Researcher: A leucine on one of the target's strands stands out in a site otherwise rich in polar and acidic side chains. The target is a haemolysin-type calcium binding-related domain-containing protein from Photorhabdus, possibly just one domain of it, and the binder is a helical minibinder of 88 residues.

Target sequence: MAKLSVINNIINETEDSIHIVQGEENDKLHTLKRNSELKVSVRIPWIGNQDEGHKAIRITISSYDNTIWLFQDYHRPANQDQIKYYEGEEFNYQNAINVPGRSKGGGDKTLYFKEEKGKTVFRFL

Starting binder: DVAATIAFLQAKIRQLTRRFRRLDLREDPEARRYRRRAFRTMREIERILGRGVLSPEEAQRFATILGKISHAASIFRARAEARARARQ

This is the structural model for those sequences.
Amino acid sequence: MAKLSVINNIINETEDSIHIVQGEENDKLHTLKRNSELKVSVRIPWIGNQDEGHKAIRITISSYDNTIWLFQDYHRPANQDQIKYYEGEEFNYQNAINVPGRSKGGGDKTLYFKEEKGKTVFRFL
Amino acid sequence: DVAATIAFLQAKIRQLTRRFRRLDLREDPEARRYRRRAFRTMREIERILGRGVLSPEEAQRFATILGKISHAASIFRARAEARARARQ
Repeated sequence: MAKLSVINNIINETEDSIHIVQGEENDKLHTLKRNSELKVSVRIPWIGNQDEGHKAIRITISSYDNTIWLFQDYHRPANQDQIKYYEGEEFNYQNAINVPGRSKGGGDKTLYFKEEKGKTVFRFL
Repeated sequence: DVAATIAFLQAKIRQLTRRFRRLDLREDPEARRYRRRAFRTMREIERILGRGVLSPEEAQRFATILGKISHAASIFRARAEARARARQ
């Protein structure tokens, strides 16, 4: 079975507020102010198909009109060892890509948002 | 930060409104009935958000409702795409 992955800290080094919805936890909402840090315990859900997008962690950056859909891919790779995201209006399992940084499955993760070249980017530390 | 959370919910309502308006629901009466109810619900949420105050419980309830509406929009889009493919 794939290793459990948990976001235990979120760092927001941007001028945006960040809103996070835990799909598997009845859409539990977390809000981060600009330039703030939040200790959490957000399990990253396994998703294996297009119909499961409602389980994703859904992240909104206040100045952007899209949603980041974050999940651990149940099938790709077969050992379930990769955390992926899709950025868009609707979940797209097929086109999700690896989260930058330390996005291999397993263990505690810090999710980090910063501004680079006028754009908010994110990665696992 | 109440103001940021209100803005977040308002943005989600605008996003959902655009998504539903782009759907071809001419052949899906169930989806059209749902859309009517969803728009009514989103108008009521926007009225409440207009007060400028929002409890954590209200914020959570609205996030959950909008998430359900979003999931439904995805289902209805999939149906519309399947109908379009069947006509080709």

Modeller: That leucine is the target's Leu29, and the binder faces the site with helices 1 and 3. Every structure and outcome here is a computed prediction, untested by experiment. Each step is compared with the template, meaning the best design so far.

Researcher: The first step is R19A. In helix 1, the binder's Arg19 lies against the target's Glu89 and Glu90, forming a salt bridge with Glu90. What does alanine do?

Modeller: It is expected to reduce affinity sharply, and the binder no longer has a reliable predicted placement. Alanine has neither reach nor charge, so the likely cause is losing the pairing with this acidic loop.

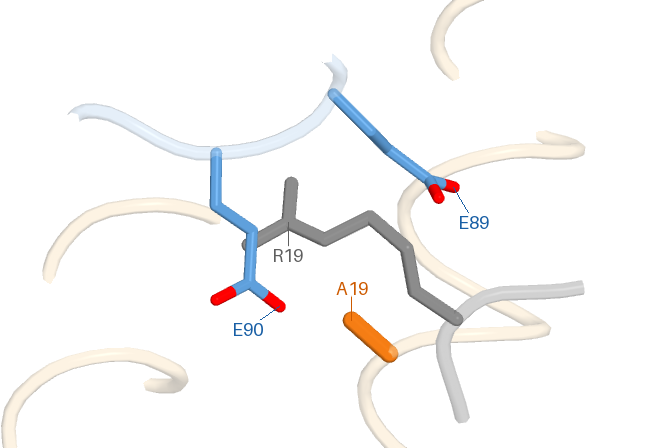
Close-up of R19A by the target's Glu89 and Glu90, with the old side chain gray, the new one orange and target residues blue. In every panel, a dashed line is a polar contact in that particular model; the text counts only contacts that most of the models share.

Researcher: What about K68R in helix 3? The binder's Lys68 has no consistent contact with the target.

Modeller: That change is expected to hurt. Arginine keeps the charge and just grazes the target's Asp27, so the contacts leave the setback unexplained.

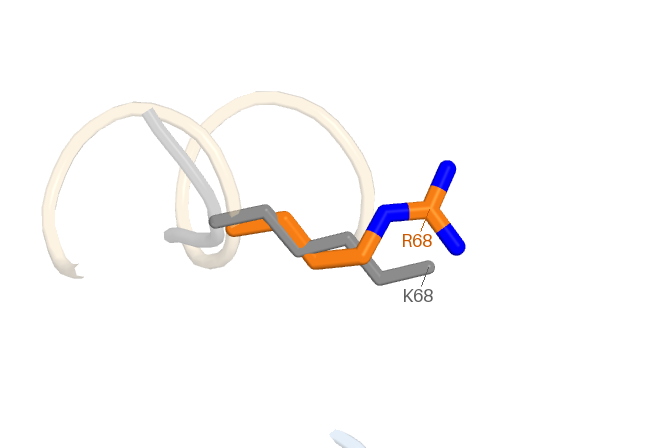
Close-up of K68R, with no target residue near enough to be drawn.

Researcher: Next come A4S, A59L and Q60H together. The binder's Ala4, in helix 1, brushes the target's Ser17 and His19. In helix 3, Ala59 brushes Leu29, while Gln60 rests on Lys28 and hydrogen bonds to the backbone of Asp27 and Leu29.

Modeller: The combination is expected to hurt badly, leaving no dependable bound arrangement. Gln60 has the most to lose, since a histidine ring may not reproduce its backbone bonds, but this step cannot separate the three changes.

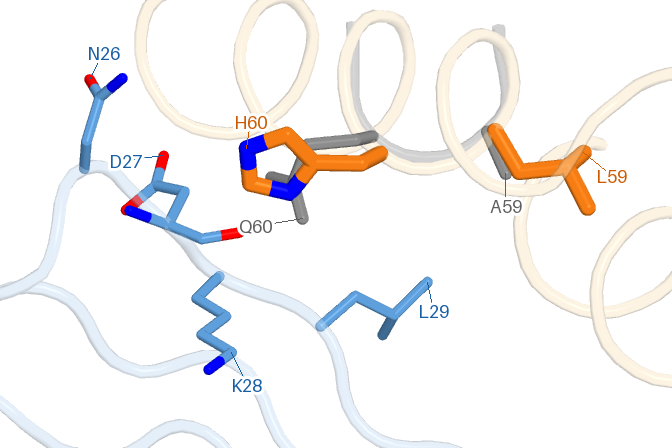
Close-up of Q60H and A59L with the target's Asn26, Asp27, Lys28 and Leu29.

Researcher: And G67N? The binder's Gly67, in helix 3, lightly touches the target's Asp27 and Arg58.

Modeller: This is expected to reduce affinity. Asn67 settles against Asp27, and the binder's Thr5 gains a hydrogen bond to the target's Thr31. However, the binder's Lys12 loses its bond to Thr60, Thr64 its bond to the Asn26 backbone, and His71 its packing on His54. A side chain here may nudge helix 3 out of position.

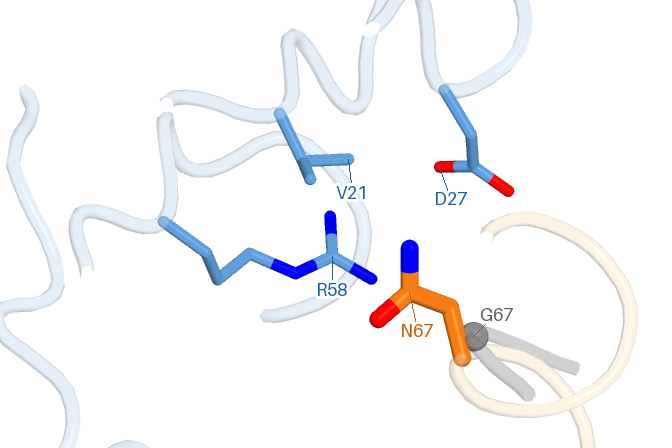
Close-up of G67N with the target's Val21, Asp27 and Arg58.

Researcher: How does Q60E fare alone? It replaces the glutamine that bonds to the target's backbone at Asp27 and Leu29.

Modeller: It is expected to reduce affinity greatly, and the binder's position becomes uncertain. Glutamate has nearly the same shape, but it cannot donate hydrogen bonds as an amide does, and it brings negative charge near Asp27. The amide is probably what this stretch of backbone needs.

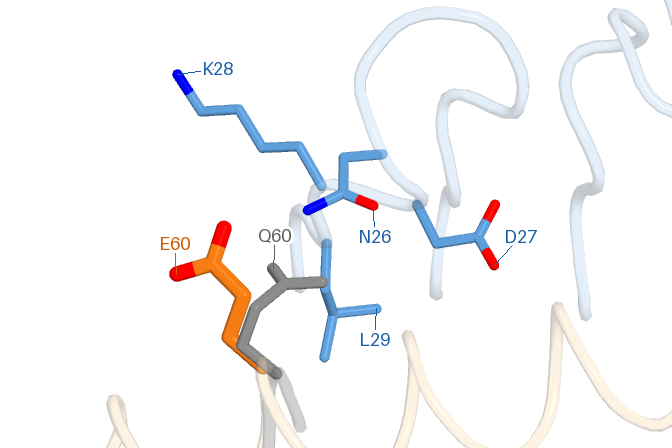
Close-up of Q60E with the target's Asn26, Asp27, Lys28 and Leu29.

Researcher: Take F8Y, in helix 1. The binder's Phe8 sits against the target's His19, Leu29 and Thr60.

Modeller: Tyrosine is expected to enhance affinity, and this design becomes the template. The ring keeps the same partners, and the binder's Thr5 picks up a hydrogen bond to the target's Thr31. The patch appears to suit an aromatic ring, though no bond from the new hydroxyl accounts for the gain.

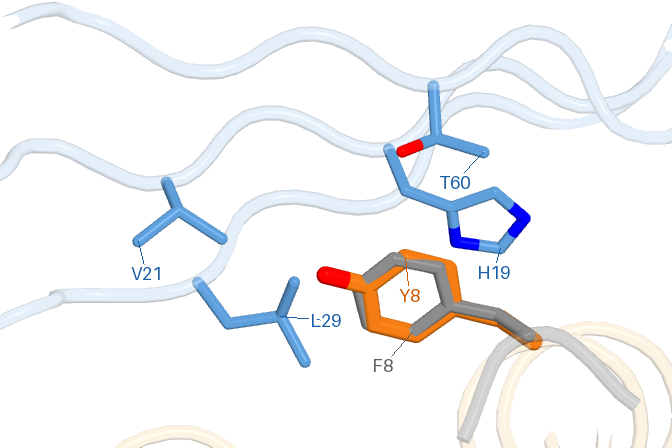
Close-up of F8Y with the target's His19, Val21, Leu29 and Thr60.

Researcher: Then R77L, in helix 3. The binder's Arg77 lies on the target's Glu90 and makes a salt bridge with it.

Modeller: Affinity is expected to stay about level, so the template keeps arginine. Leucine still rests on Glu90, and the binder's Ser74 gains a hydrogen bond to that glutamate, while Arg19 stops packing against it. This salt bridge seems dispensable, perhaps because the serine compensates.

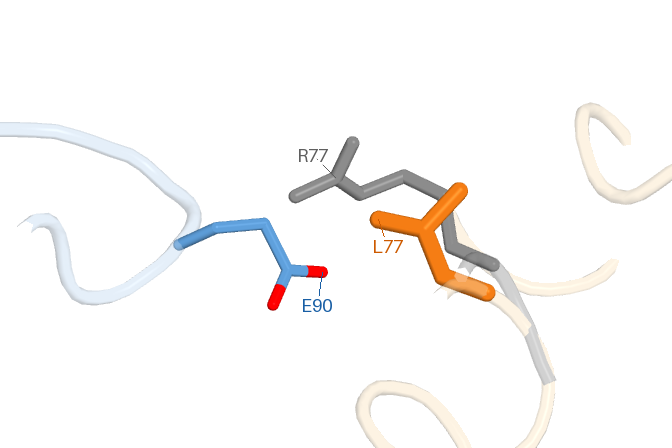
Close-up of R77L with the target's Glu90.

Researcher: What of Y8T, Q15Y and A63M together? The binder's Tyr8 covers the target's His19, Leu29 and Thr60. Gln15, also in helix 1, hydrogen bonds to the side chain and backbone of Asp65, and Ala63 in helix 3 sits on Leu29.

Modeller: They are expected to hurt severely, and no trustworthy complex emerges. Threonine may leave the ring's space empty, tyrosine may disrupt the bonds to Asp65, and methionine may crowd Leu29. Any of these could be responsible.

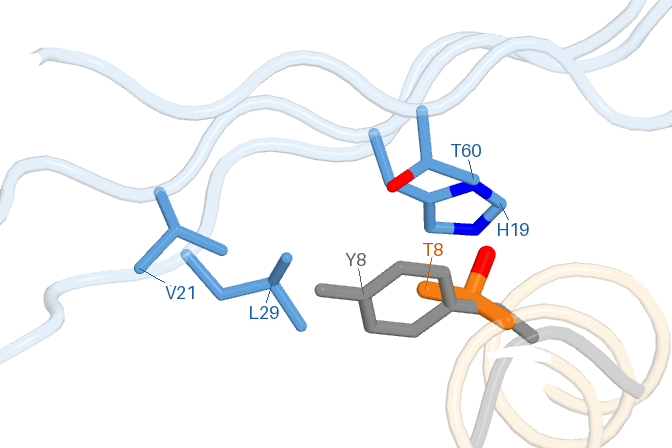
Close-up of Y8T with the target's His19, Val21, Leu29 and Thr60.

Researcher: Now A4N, R19Y and R77I. The binder's Ala4 grazes the target's Ser17 and His19, and both arginines form salt bridges with Glu90.

Modeller: This set is expected to reduce affinity steeply, with no credible docking to inspect. Losing the charge at binder position 19 would fit the alanine result, whereas position 77 tolerates leucine. That makes R19Y the leading suspect, though it is not isolated.

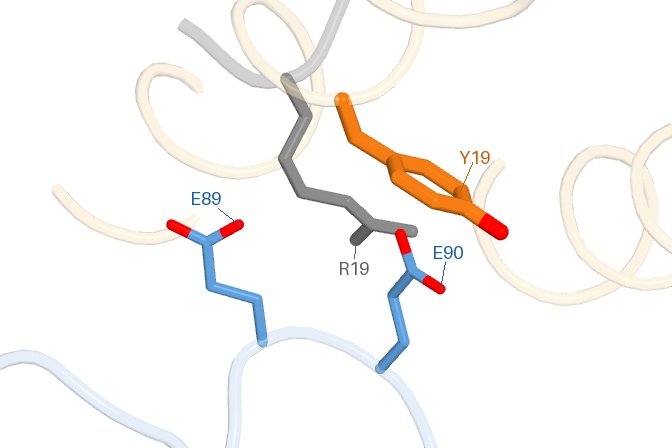
Close-up of R19Y with the target's Glu89 and Glu90.

Researcher: And H71L? In helix 3, the binder's His71 leans on the target's His54.

Modeller: That is expected to hurt a great deal. Leucine hardly reaches His54, and over in helix 1, Lys12 loses its hydrogen bond to the target's Thr60 and Gln15 its bond to the Asp65 side chain. A flat, polar ring probably fits His54 better and helps seat the whole binder.

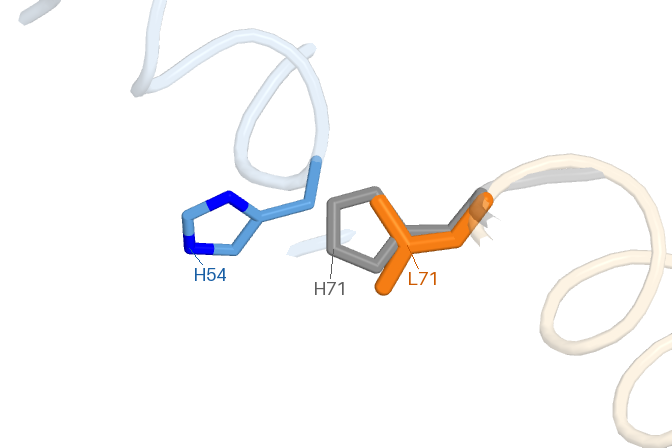
Close-up of H71L with the target's His54.

Researcher: The next step combines Y8F, A11F and R36E. The binder's Tyr8 lies on the target's His19, Leu29 and Thr60. Neither Ala11 in helix 1 nor Arg36 in helix 2 makes lasting contact.

Modeller: Together they are expected to enhance affinity, and all three enter the template. Phe8 keeps the same partners, Phe11 spreads over the target's Thr60, Asp65 and Asn66, and Glu36 stays out of contact. The binder's Thr5 moves its hydrogen bond from Thr31 to His19. Gln15 trades the Asp65 backbone for a bond to the target's Thr67 and packing on Glu89, while Lys12 lets go of Thr60. The surface buried by Phe11 is a plausible reason for the gain, but no single change can be credited.

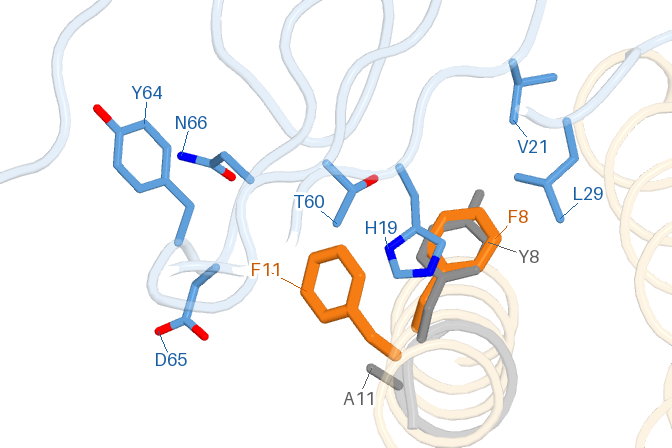
Close-up of Y8F and A11F with the target's His19, Val21, Leu29, Thr60, Tyr64, Asp65 and Asn66.

Researcher: How about T5S, R22H and T64Q? In helix 1, the binder's Thr5 bonds to the target's His19, and Arg22 forms salt bridges with Glu89 and Glu90. Thr64, in helix 3, bonds to the Asn26 backbone.

Modeller: The trio is expected to hurt heavily. Ser5 only skims His19 and Thr31, and His22 has no stable partner, although Gln64 keeps the backbone bond and also packs on Asn26. The lost salt bridges and the lost bond to His19 are the likelier causes, in unknown proportion.

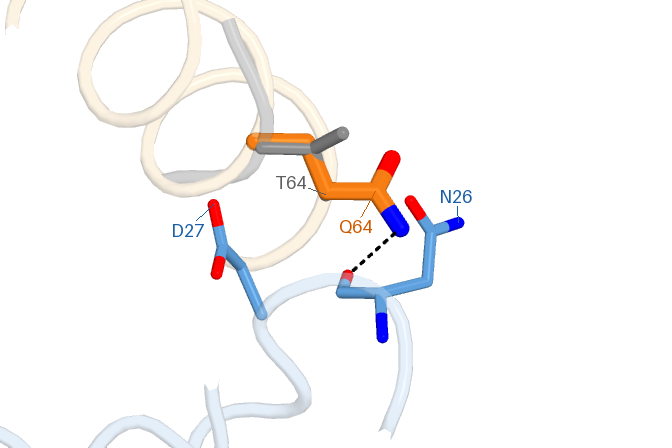
Close-up of T64Q with the target's Asn26 and Asp27.

Researcher: What does Q60A do? The binder's Gln60 still rests on the target's Lys28 and bonds to the backbone on either side.

Modeller: It is expected to reduce affinity drastically, and the binder again lacks a convincing placement. Alanine adds no charge or bulk, so the simplest reading across alanine, glutamate and histidine is that glutamine's own bonds matter.

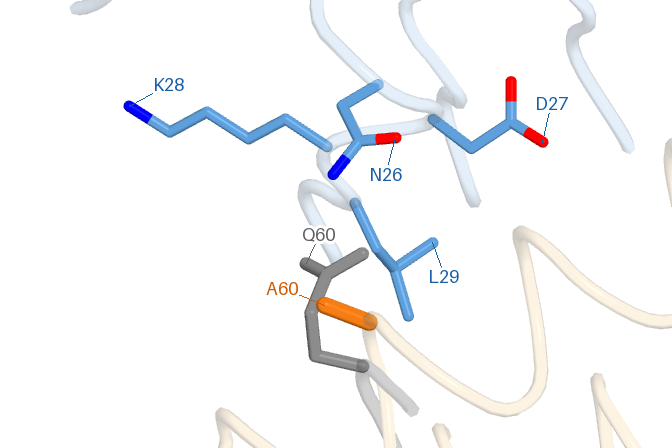
Close-up of Q60A with the target's Asn26, Asp27, Lys28 and Leu29.

Researcher: K68R returns on this template, where the binder's Lys68 grazes the target's Asp27.

Modeller: This time it is expected to make little difference, and lysine stays. Arginine makes the same glancing contact. Neither template gives it a salt bridge, and the contacts do not show why the outcomes differ.

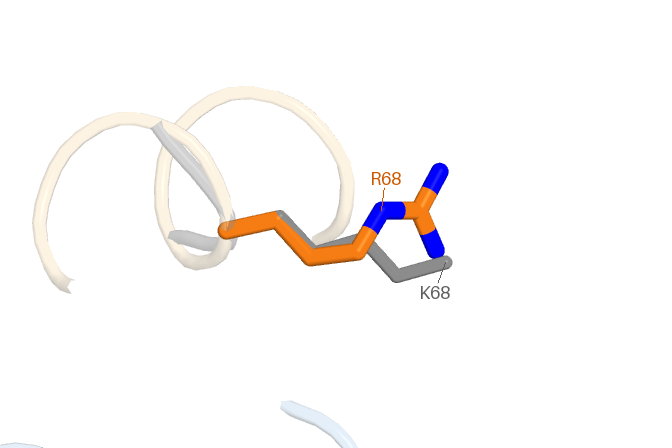
Close-up of K68R, with no target residue close enough to appear.

Researcher: And A59M? The binder's Ala59 just brushes the target's Leu29.

Modeller: It is expected neither to help nor to hurt, so alanine remains. Methionine touches Leu29 just as lightly, suggesting that its extra length finds nothing to fill. Room for a larger residue here also casts more suspicion on Q60H than on A59L in their shared step.

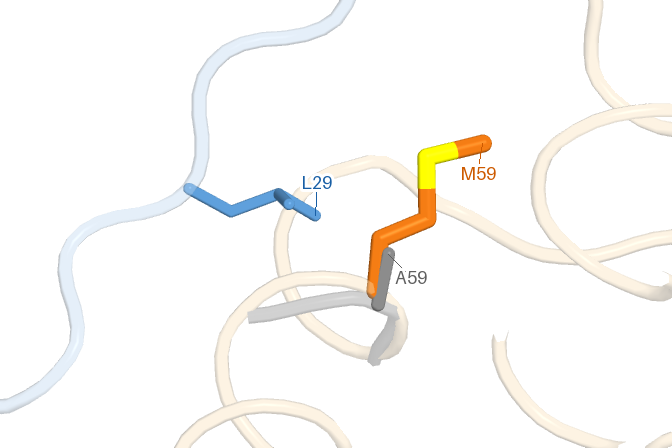
Close-up of A59M with the target's Leu29.

Researcher: What about K12T, in helix 1? The binder's Lys12 hydrogen bonds to the target's Thr67.

Modeller: Threonine is expected to help, and it joins the template. Thr12 has no persistent target contact, but the binder's His71 gains a hydrogen bond to the target's His54. Removing a long, flexible side chain may let the helices settle better, though the contacts offer no direct explanation.

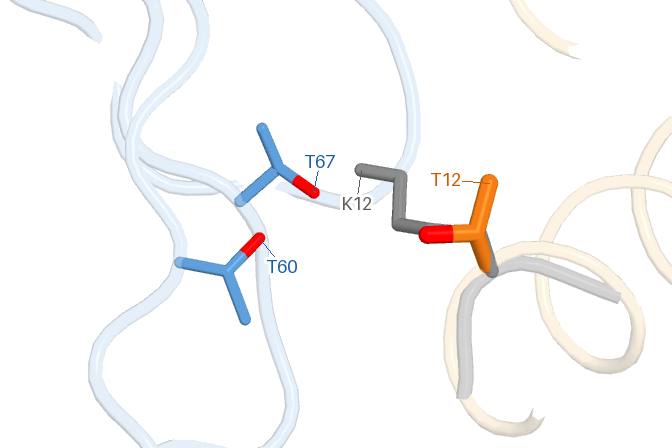
Close-up of K12T with the target's Thr60 and Thr67.

Researcher: Then G67H, replacing the binder glycine that lightly touches the target's Asp27 and Arg58.

Modeller: This is expected to reduce affinity, so glycine stays. His67 packs against the target's Gly23, Asp27 and Arg58, and hydrogen bonds to Asp27, Arg58 and the His54 backbone. Yet the binder's Thr64 shifts onto Asp27 and loses its bond to the Asn26 backbone, a loss also seen with asparagine. Both side chains probably displace helix 3 at a cost their new contacts cannot repay.

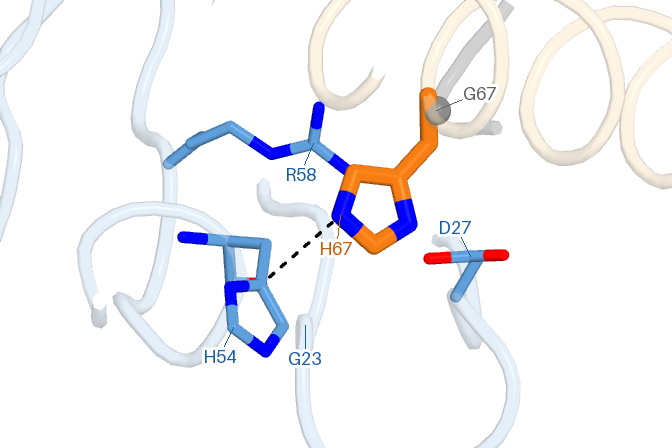
Close-up of G67H with the target's Gly23, Asp27, His54 and Arg58.

Researcher: Which design is best overall?

Modeller: The template that gains K12T. It differs from the start by A11F, K12T and R36E, with position 8 back to phenylalanine. Its interface is modelled with confidence, and it is expected to bind far more strongly than the starting design.

Final binder: DVAATIAFLQFTIRQLTRRFRRLDLREDPEARRYRERAFRTMREIERILGRGVLSPEEAQRFATILGKISHAASIFRARAEARARARQ

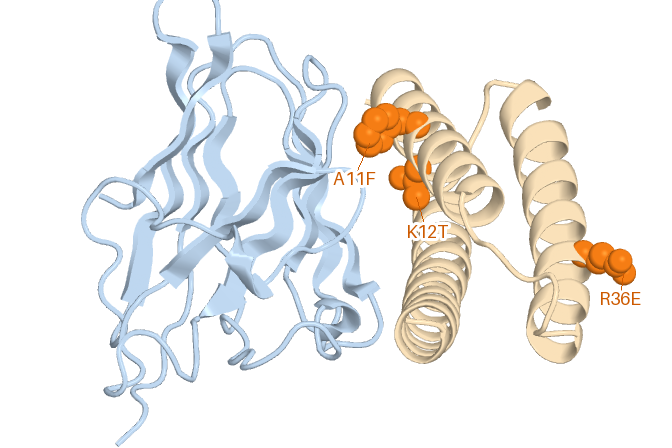
The whole final complex, with the target pale blue, the binder pale orange and the side chains that differ from the start as orange spheres.

Researcher: So what does this target want from a binder?

Modeller: On helix 3, the predictions favor glutamine at 60 to bond with the target's backbone at Asp27 and Leu29, histidine at 71 against His54, and glycine at 67. Ala63 sits on the target's Leu29 and Thr64 bonds to the Asn26 backbone, though neither is tested alone.

On helix 1, they favor an aromatic ring at 8 over the target's His19, Leu29 and Thr60, arginine at 19 for Glu90, and threonine over lysine at 12. With support only from combined changes, they also favor phenylalanine at 11, Thr5 bonding to the target's His19, Gln15 bonding to its Thr67, and Arg22 facing Glu89 and Glu90.

Binder positions 59 and 77 appear more forgiving, and arginine at 68 offers no advantage. The predictions argue against replacing the amide at 60, removing the charge at 19, swapping the ring at 71 for leucine, or adding bulk at 67, even when it brings new contacts.